# Substitutions in a minibinder against a PAS domain-containing protein

The target is a PAS domain-containing protein from Alphaproteobacteria.

Target sequence: MAMQHNPHSLDGGIDYTVVEVNEPAHPYSRRLLAYWRERLRADGPMLRSDFNPLDLPQLMGGMFVVEPVDGGSDMRYRLVGSENERRLGRKFTGELFSQCYSQEMAAEQIAFHNRIMQSEKPAFLQGNFLGLDLEHVRYEAAYFPVRVDERDLQVIGGLYDMADGKAE

Starting binder sequence: MSEYKSYILSMAIDADEGKDPDVSPEKILEYLKEKYPDLNNLSLNLADESSKIVIRGDGDPDLVSVVQFLYNFYFDNVEDNVEYEE

Co-folded model of the target and the binder:
Amino acid sequence: MAMQHNPHSLDGGIDYTVVEVNEPAHPYSRRLLAYWRERLRADGPMLRSDFNPLDLPQLMGGMFVVEPVDGGSDMRYRLVGSENERRLGRKFTGELFSQCYSQEMAAEQIAFHNRIMQSEKPAFLQGNFLGLDLEHVRYEAAYFPVRVDERDLQVIGGLYDMADGKAE
Amino acid sequence: MSEYKSYILSMAIDADEGKDPDVSPEKILEYLKEKYPDLNNLSLNLADESSKIVIRGDGDPDLVSVVQFLYNFYFDNVEDNVEYEE
Repeated sequence: MAMQHNPHSLDGGIDYTVVEVNEPAHPYSRRLLAYWRERLRADGPMLRSDFNPLDLPQLMGGMFVVEPVDGGSDMRYRLVGSENERRLGRKFTGELFSQCYSQEMAAEQIAFHNRIMQSEKPAFLQGNFLGLDLEHVRYEAAYFPVRVDERDLQVIGGLYDMADGKAE
Repeated sequence: MSEYKSYILSMAIDADEGKDPDVSPEKILEYLKEKYPDLNNLSLNLADESSKIVIRGDGDPDLVSVVQFLYNFYFDNVEDNVEYEE
């Protein structure tokens, strides 16, 4: 399990430590995965137009939508659910990854999202944010490629607090 | 009735920017009313190309965020604004 941490590289950007896992653990990530799998097409991932957030209303606050910019040289948070913005204490909708992360972390996140879209397979991360008084919060992020048109993909994802999935 | 702040969420929607022809602003509003029966102050003022959704809330900011998420998910270039009455 690899962890990377550089809190001194934050110039107002988000920093984190994460590991990639093969299977989601959070119940909401599992619901998203099942939802996406049920809508797979013979030739690829589900269509963006077949994703209906009204089927998954409890998941909306943790959801986000990412679109590539400039052929995948950057990414934009097309839409971010309110729970994510509340937890991180800032607005992300409309912002570029280069605006949200340190330079090194932005490059990693861009490459990760391009990999997901190129492979057309979901991915899952577990970890912690660093700084912003969030180091004690473990989260799981789930990422699902969706097809917008013949050329373009996007990523629909969910970011969920692991404590909510194990609170009792 | 609980004490609350009044707010107005305004969203300008262009019907030509829809991502799913089977999902209209009216259908989204109908689902919201079914799913959240406590939302009795929701209104939709759609007229021509300058459609505007006006939501008057009674202190439930999570529902404002749900409405914003749904309409922005289905429509591109939604211009929205939340104003609080003081």

All structures and outcomes described here are computed predictions, and none has been measured experimentally.

Round 1. F73→L gives a poorer predicted binder than the starting design, which remains the current lead. In helix 3 of the binder, F73 rests against target R48, F51, P53, V65, L79 and I156, and its backbone hydrogen-bonds to R48. The leucine variant cannot be placed reliably, suggesting that this largely nonpolar site needs the broad aromatic ring.

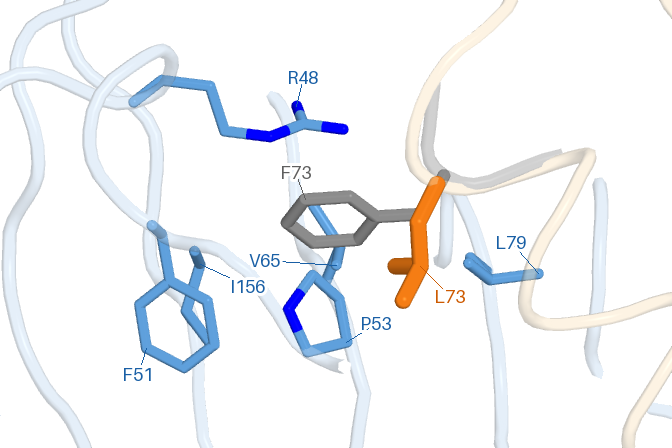
F73→L overlaid on the earlier pose near target R48, F51, P53, V65, L79 and I156, with the old side chain gray, the new one orange and target residues blue. Only one of the repeated predictions is pictured each time, with dashes for its possible hydrogen bonds; a bond that most other predictions lack is treated as absent in the text.

Round 2. Y31→Q is predicted to be beneficial, and the variant becomes the current lead. The tyrosine in binder helix 1 lies against target L54, whereas glutamine only grazes N52 and L54. A smaller polar group may suit this spot, but the contacts alone do not explain the gain.

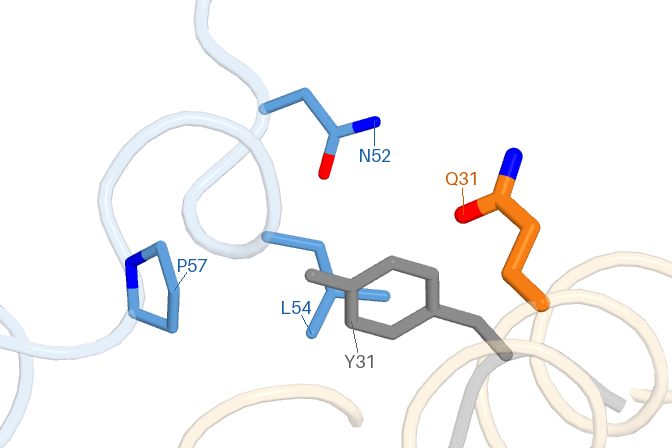
Y31→Q beside target N52, L54 and P57.

Round 3. With D20→S, F69→G, F73→E and Y74→N, predicted affinity is far lower. No reliable binding mode emerges. In the current lead, F69 covers target P53, M60, M63 and L79 through G81, Y74 touches P53 and the F51 backbone, and D20 meets S49. Removing three aromatic rings and putting a charge at binder position 73 probably dismantles the hydrophobic core of the interface.

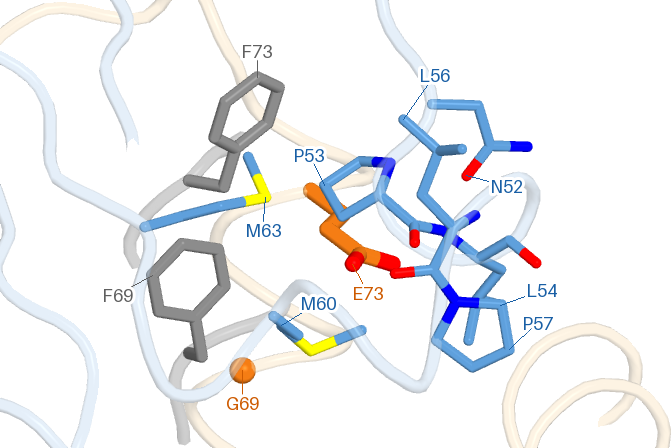
F73→E and F69→G overlaid on the earlier pose near target P53, L54, M60 and M63.

Round 4. Together, A15→P, K19→Y, L32→V and V66→K are predicted to be neutral and are not kept. The binder's loop lysine sits near the like charges of target R48 and R78; tyrosine instead packs against R48 and hydrogen-bonds to R78. Binder K66 retains the contact with target M60 and adds P57, while positions 15 and 32 contribute little either way. Any local benefit may be too small or offset elsewhere.

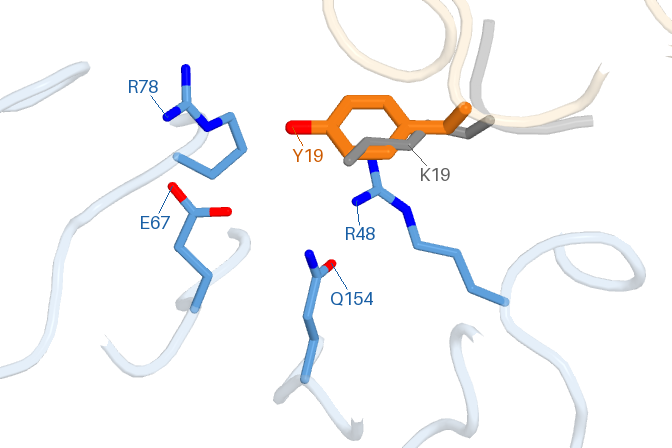
K19→Y among target R48, E67, R78 and Q154.

Round 5. The variant carrying K19→S, L70→V, F73→N and Y74→R is expected to be a much weaker binder. It has no dependable pose. Binder L70, F73 and Y74 all lean on target P53 in the current lead, and a shorter side chain and two polar ones are plausibly poor partners for a proline ring. Their individual effects cannot be separated.

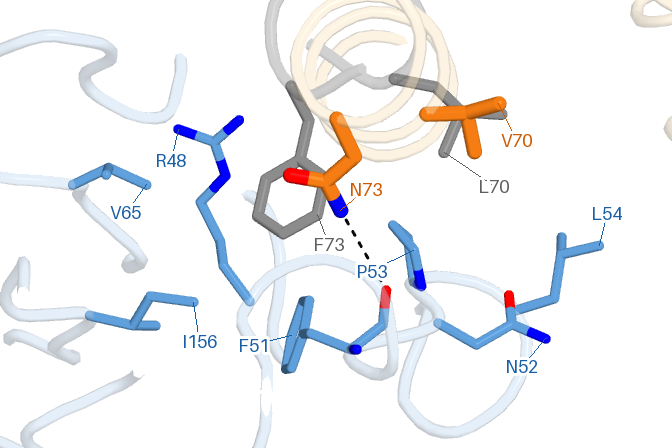
F73→N and L70→V near target R48, F51, P53, L54 and V65.

Round 6. K19→Y, Y36→M, G57→A and D76→K yield a better predicted binder, and all four enter the current lead. Binder Y19 replaces a likely repulsion with packing against target R48 and V148 and a hydrogen bond to R78. Binder M36 settles on target L54, which the tyrosine only brushed, and neighboring K35 gains a salt bridge to target D55. Binder position 76 trades its salt bridge with R78 for a backbone hydrogen bond, and A57 makes no lasting contact. Since K19→Y also appears in the neutral round 4, the credit belongs to the combination.

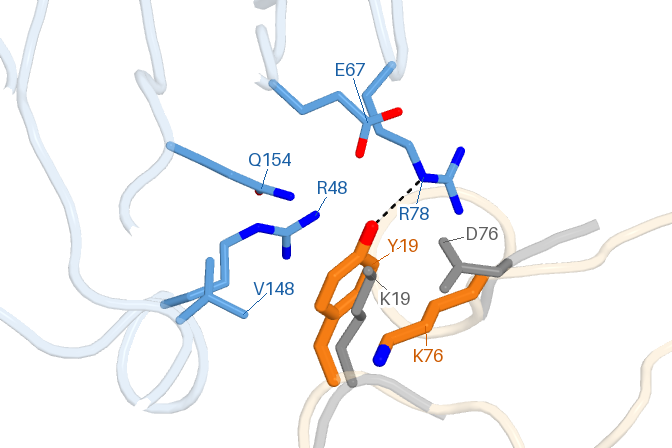
K19→Y and D76→K near target R48, R78, V148 and Q154.

Round 7. Y19→D with D20→N is expected to hurt, and the pair is dropped. Binder D19 forms salt bridges with target R48 and R78 and a hydrogen bond to Q154, but it loses V148 and approaches the negative E67. Binder K76 also loses its bond to R78, while position 20 stays against target S49. Pairing with the arginines may not repay the lost ring and the new repulsion.

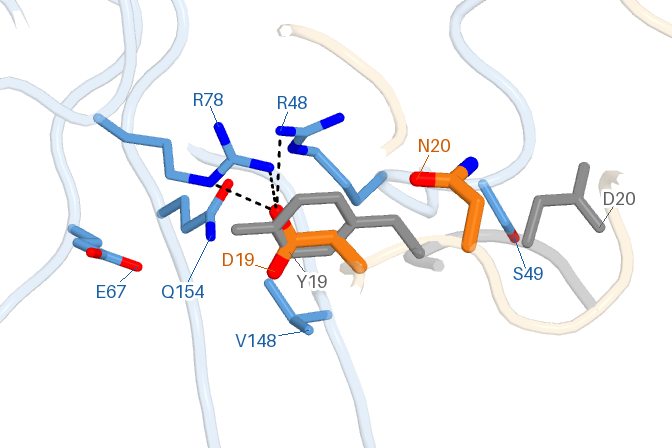
Y19→D and D20→N near target R48, S49, E67 and R78.

Round 8. Predicted affinity falls sharply with Y19→M, K35→S, F73→V and N77→Q. The binder shifts, and neither M19 nor V73 keeps a stable contact with the target. The salt bridge to target D55 disappears too, and binder Q77 only skims target T93. As in round 1, a smaller aliphatic residue seems unable to stand in for F73, though here it is one change among four.

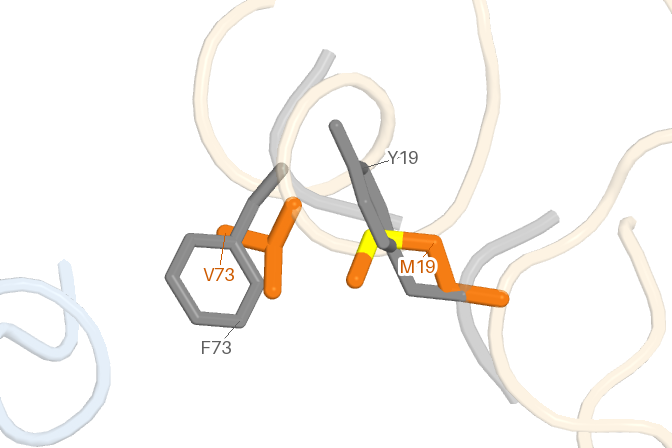
F73→V and Y19→M with the old binder overlaid on the new pose and no target residue near enough to draw.

Round 9. Y71→F leaves predicted affinity about the same and is not retained. Although it lies in binder helix 3, neither ring makes lasting contact with the target, so the hydroxyl appears unimportant to recognition.

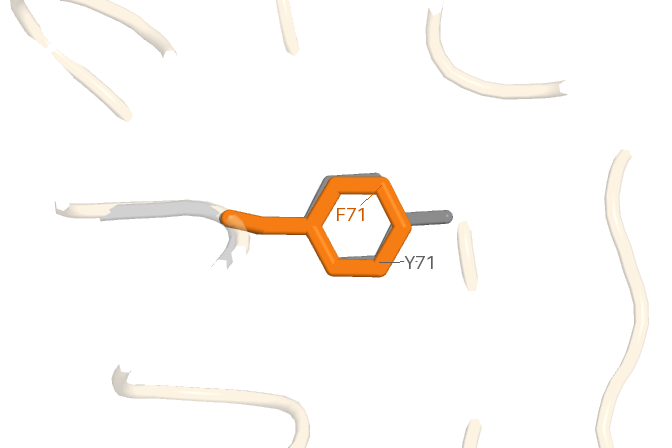
Y71→F, with no target residue near enough to draw.

Round 10. The combination of Q31→E, L32→M, N77→K and Y84→G is predicted to be strongly deleterious. Binder E31 gains a hydrogen bond to target N52, and both E31 and M32 lie more firmly against L54. Meanwhile binder Y19 loses target V148, F69 loses V80, and positions 77 and 84 give up faint contacts. These changes hardly explain so large a drop; glycine in strand 4 may destabilize the binder itself.

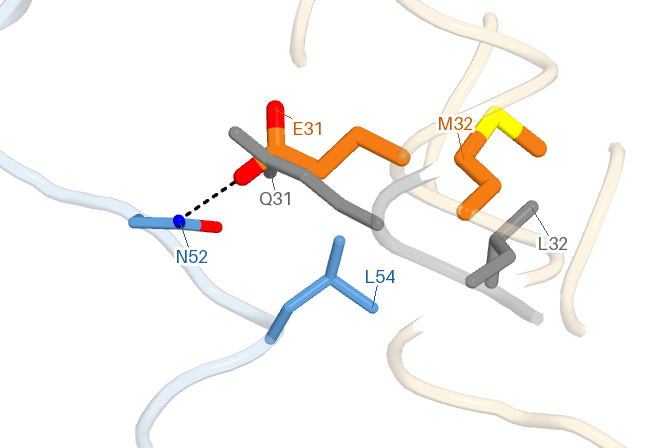
Q31→E and L32→M beside target N52 and L54.

Round 11. D20→N with Y74→H is expected to help, and both pass into the current lead. Binder N20 keeps the aspartate's contact with target S49 and adds a hydrogen bond to its backbone, something an amide can donate and a carboxylate cannot. Binder H74 only grazes target F51, N52 and P53, whereas the tyrosine bonded to N52 and rested on P53. The new bond may contribute, but D20→N did not form it in round 7, and neither substitution is tested alone.

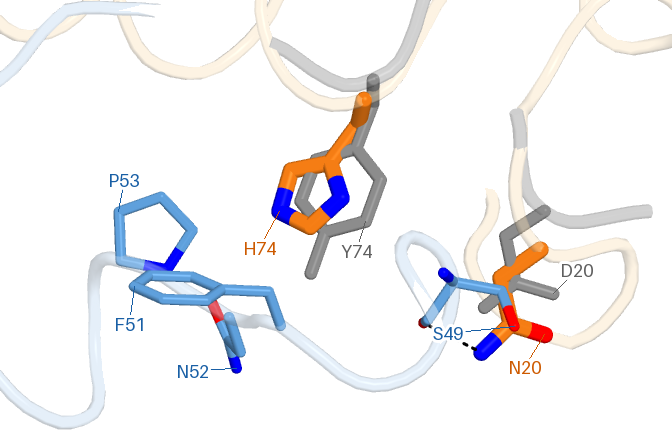
Y74→H and D20→N near target S49, F51, N52 and P53.

Round 12. N72→L gives a far poorer predicted binder. The asparagine in binder helix 3 rests on target L79; leucine reaches R48, V65 and R78 as well. However, the pose changes, and binder Y19 loses its hold on target R48, R78 and V148. The leucine seems to gain local contacts at the expense of the overall fit.

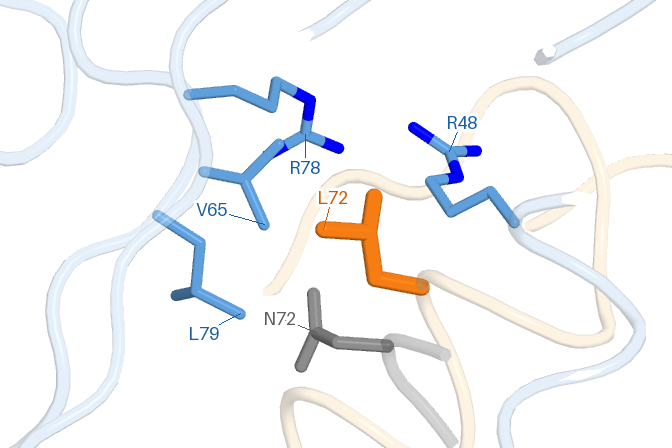
N72→L near target R48, V65, R78 and L79, with the old binder overlaid on the new pose.

Round 13. S6→T and V23→M are predicted to be neutral, so the current lead stands. Binder position 6 stays out of the interface, and M23 just reaches target N52. A new hydrogen bond from binder Q31 to N52 brings no evident benefit.

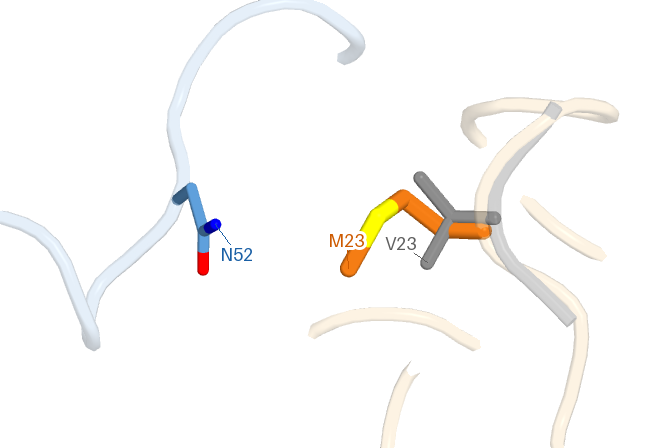
V23→M beside target N52.

Round 14. With N72→K and F75→V, the design is expected to be a much weaker binder. Binder K72 keeps the contact with target L79 and bonds to R78 through the backbone, while position 75 remains marginal. Again the pose moves and binder Y19 loses the same three partners. The resemblance to round 12 suggests that position 72 tolerates larger side chains poorly, although F75→V may share the blame.

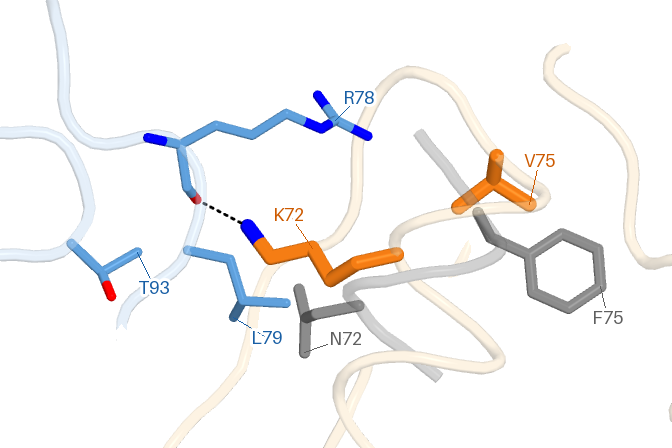
N72→K and F75→V near target R78, L79 and T93.

Round 15. S10→M makes no appreciable difference to predicted affinity and is left out. In binder strand 1, neither serine nor methionine engages the target, so the added nonpolar surface has no partner there.

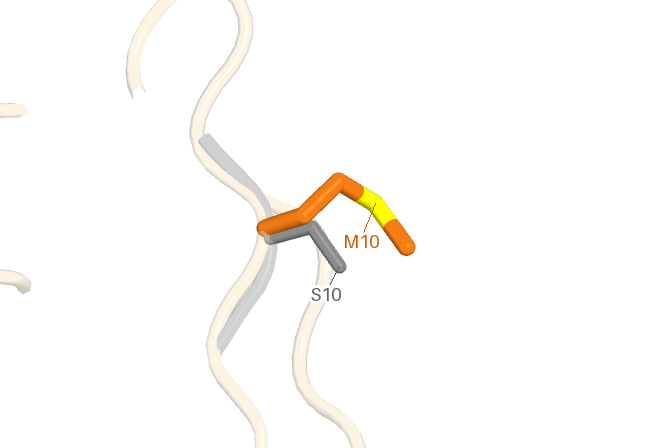
S10→M, with no target residue near enough to draw.

Round 16. Predicted affinity is much lower with K35→A, F69→R, N72→T and F73→V. The variant finds no convincing placement. It removes the binder's salt bridge to target D55 and both central phenylalanines, and an arginine is probably ill suited to the nonpolar surface around target M60, M63 and L79.

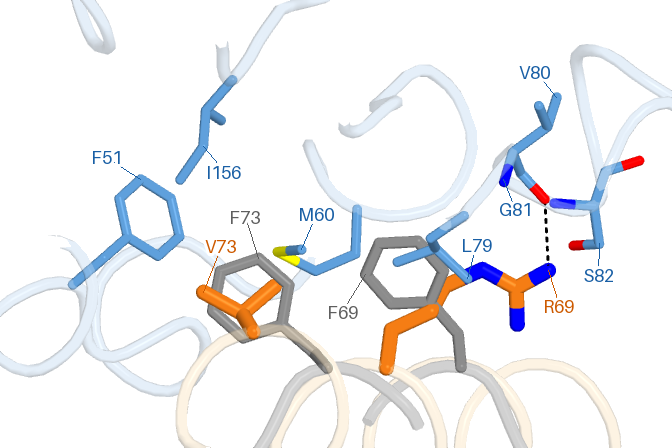
F73→V and F69→R near target F51, M60, L79, V80 and I156.

Round 17. N20→E, F69→W, L70→F and F73→I are expected to hurt severely. In a shifted pose, binder W69 reaches target F51 and V65, former partners of F73, while I73 touches only R48 and R78. Binder F70 loses target L54, E20 leaves S49, and Y19 again loses its contacts. All three helix substitutions are hydrophobic, which suggests that shape matters as much as nonpolar character.

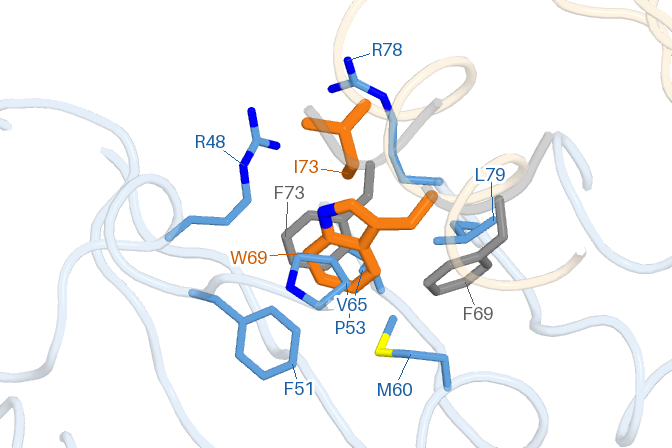
F69→W and F73→I near target R48, F51, P53, M60, V65 and L79.

The best design is the lead from round 11, a far better predicted binder than the start, with a confidently modelled interface. It carries K19→Y, D20→N, Y31→Q, Y36→M, G57→A, Y74→H and D76→K.

Final binder sequence: MSEYKSYILSMAIDADEGYNPDVSPEKILEQLKEKMPDLNNLSLNLADESSKIVIRADGDPDLVSVVQFLYNFHFKNVEDNVEYEE

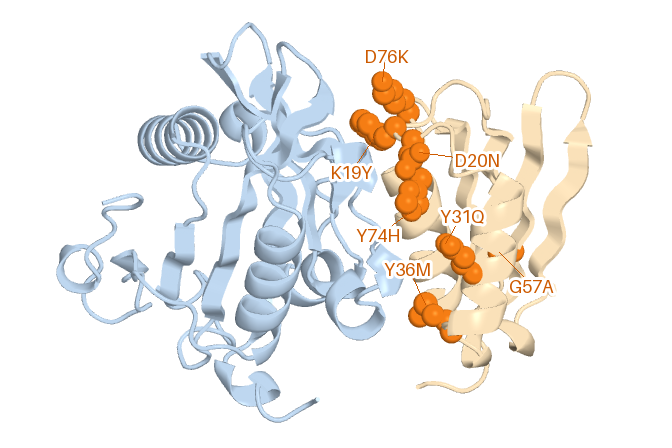
The final complex, with the target pale blue, the binder pale orange and side chains that differ from the start as orange spheres.

The predictions favor a binder whose helix 3 fits the target's nonpolar surface closely: F73 against F51, P53, V65, L79 and I156, F69 over M60, M63 and L79 through G81, and L70 on P53 and L54. Every variant that replaces F73 fares worse, while the evidence for F69 and L70 comes only from combined substitutions. Binder position 72 is best left as a compact asparagine.

Around this core, the predictions favor the binder's neutral aromatic Y19 beside target R48 and R78, an amide at 20 for the S49 backbone, and glutamine over tyrosine at 31. Nonpolar L32 and M36 cover target L54, and the positive K35 pairs with D55. Of these peripheral choices, only Q31 is tested alone. They argue against shrinking or charging the central phenylalanines, and against gaining contacts at the price of displacing the binder. Substitutions at binder positions 6, 10 and 71, which make no lasting target contact, are expected to offer little.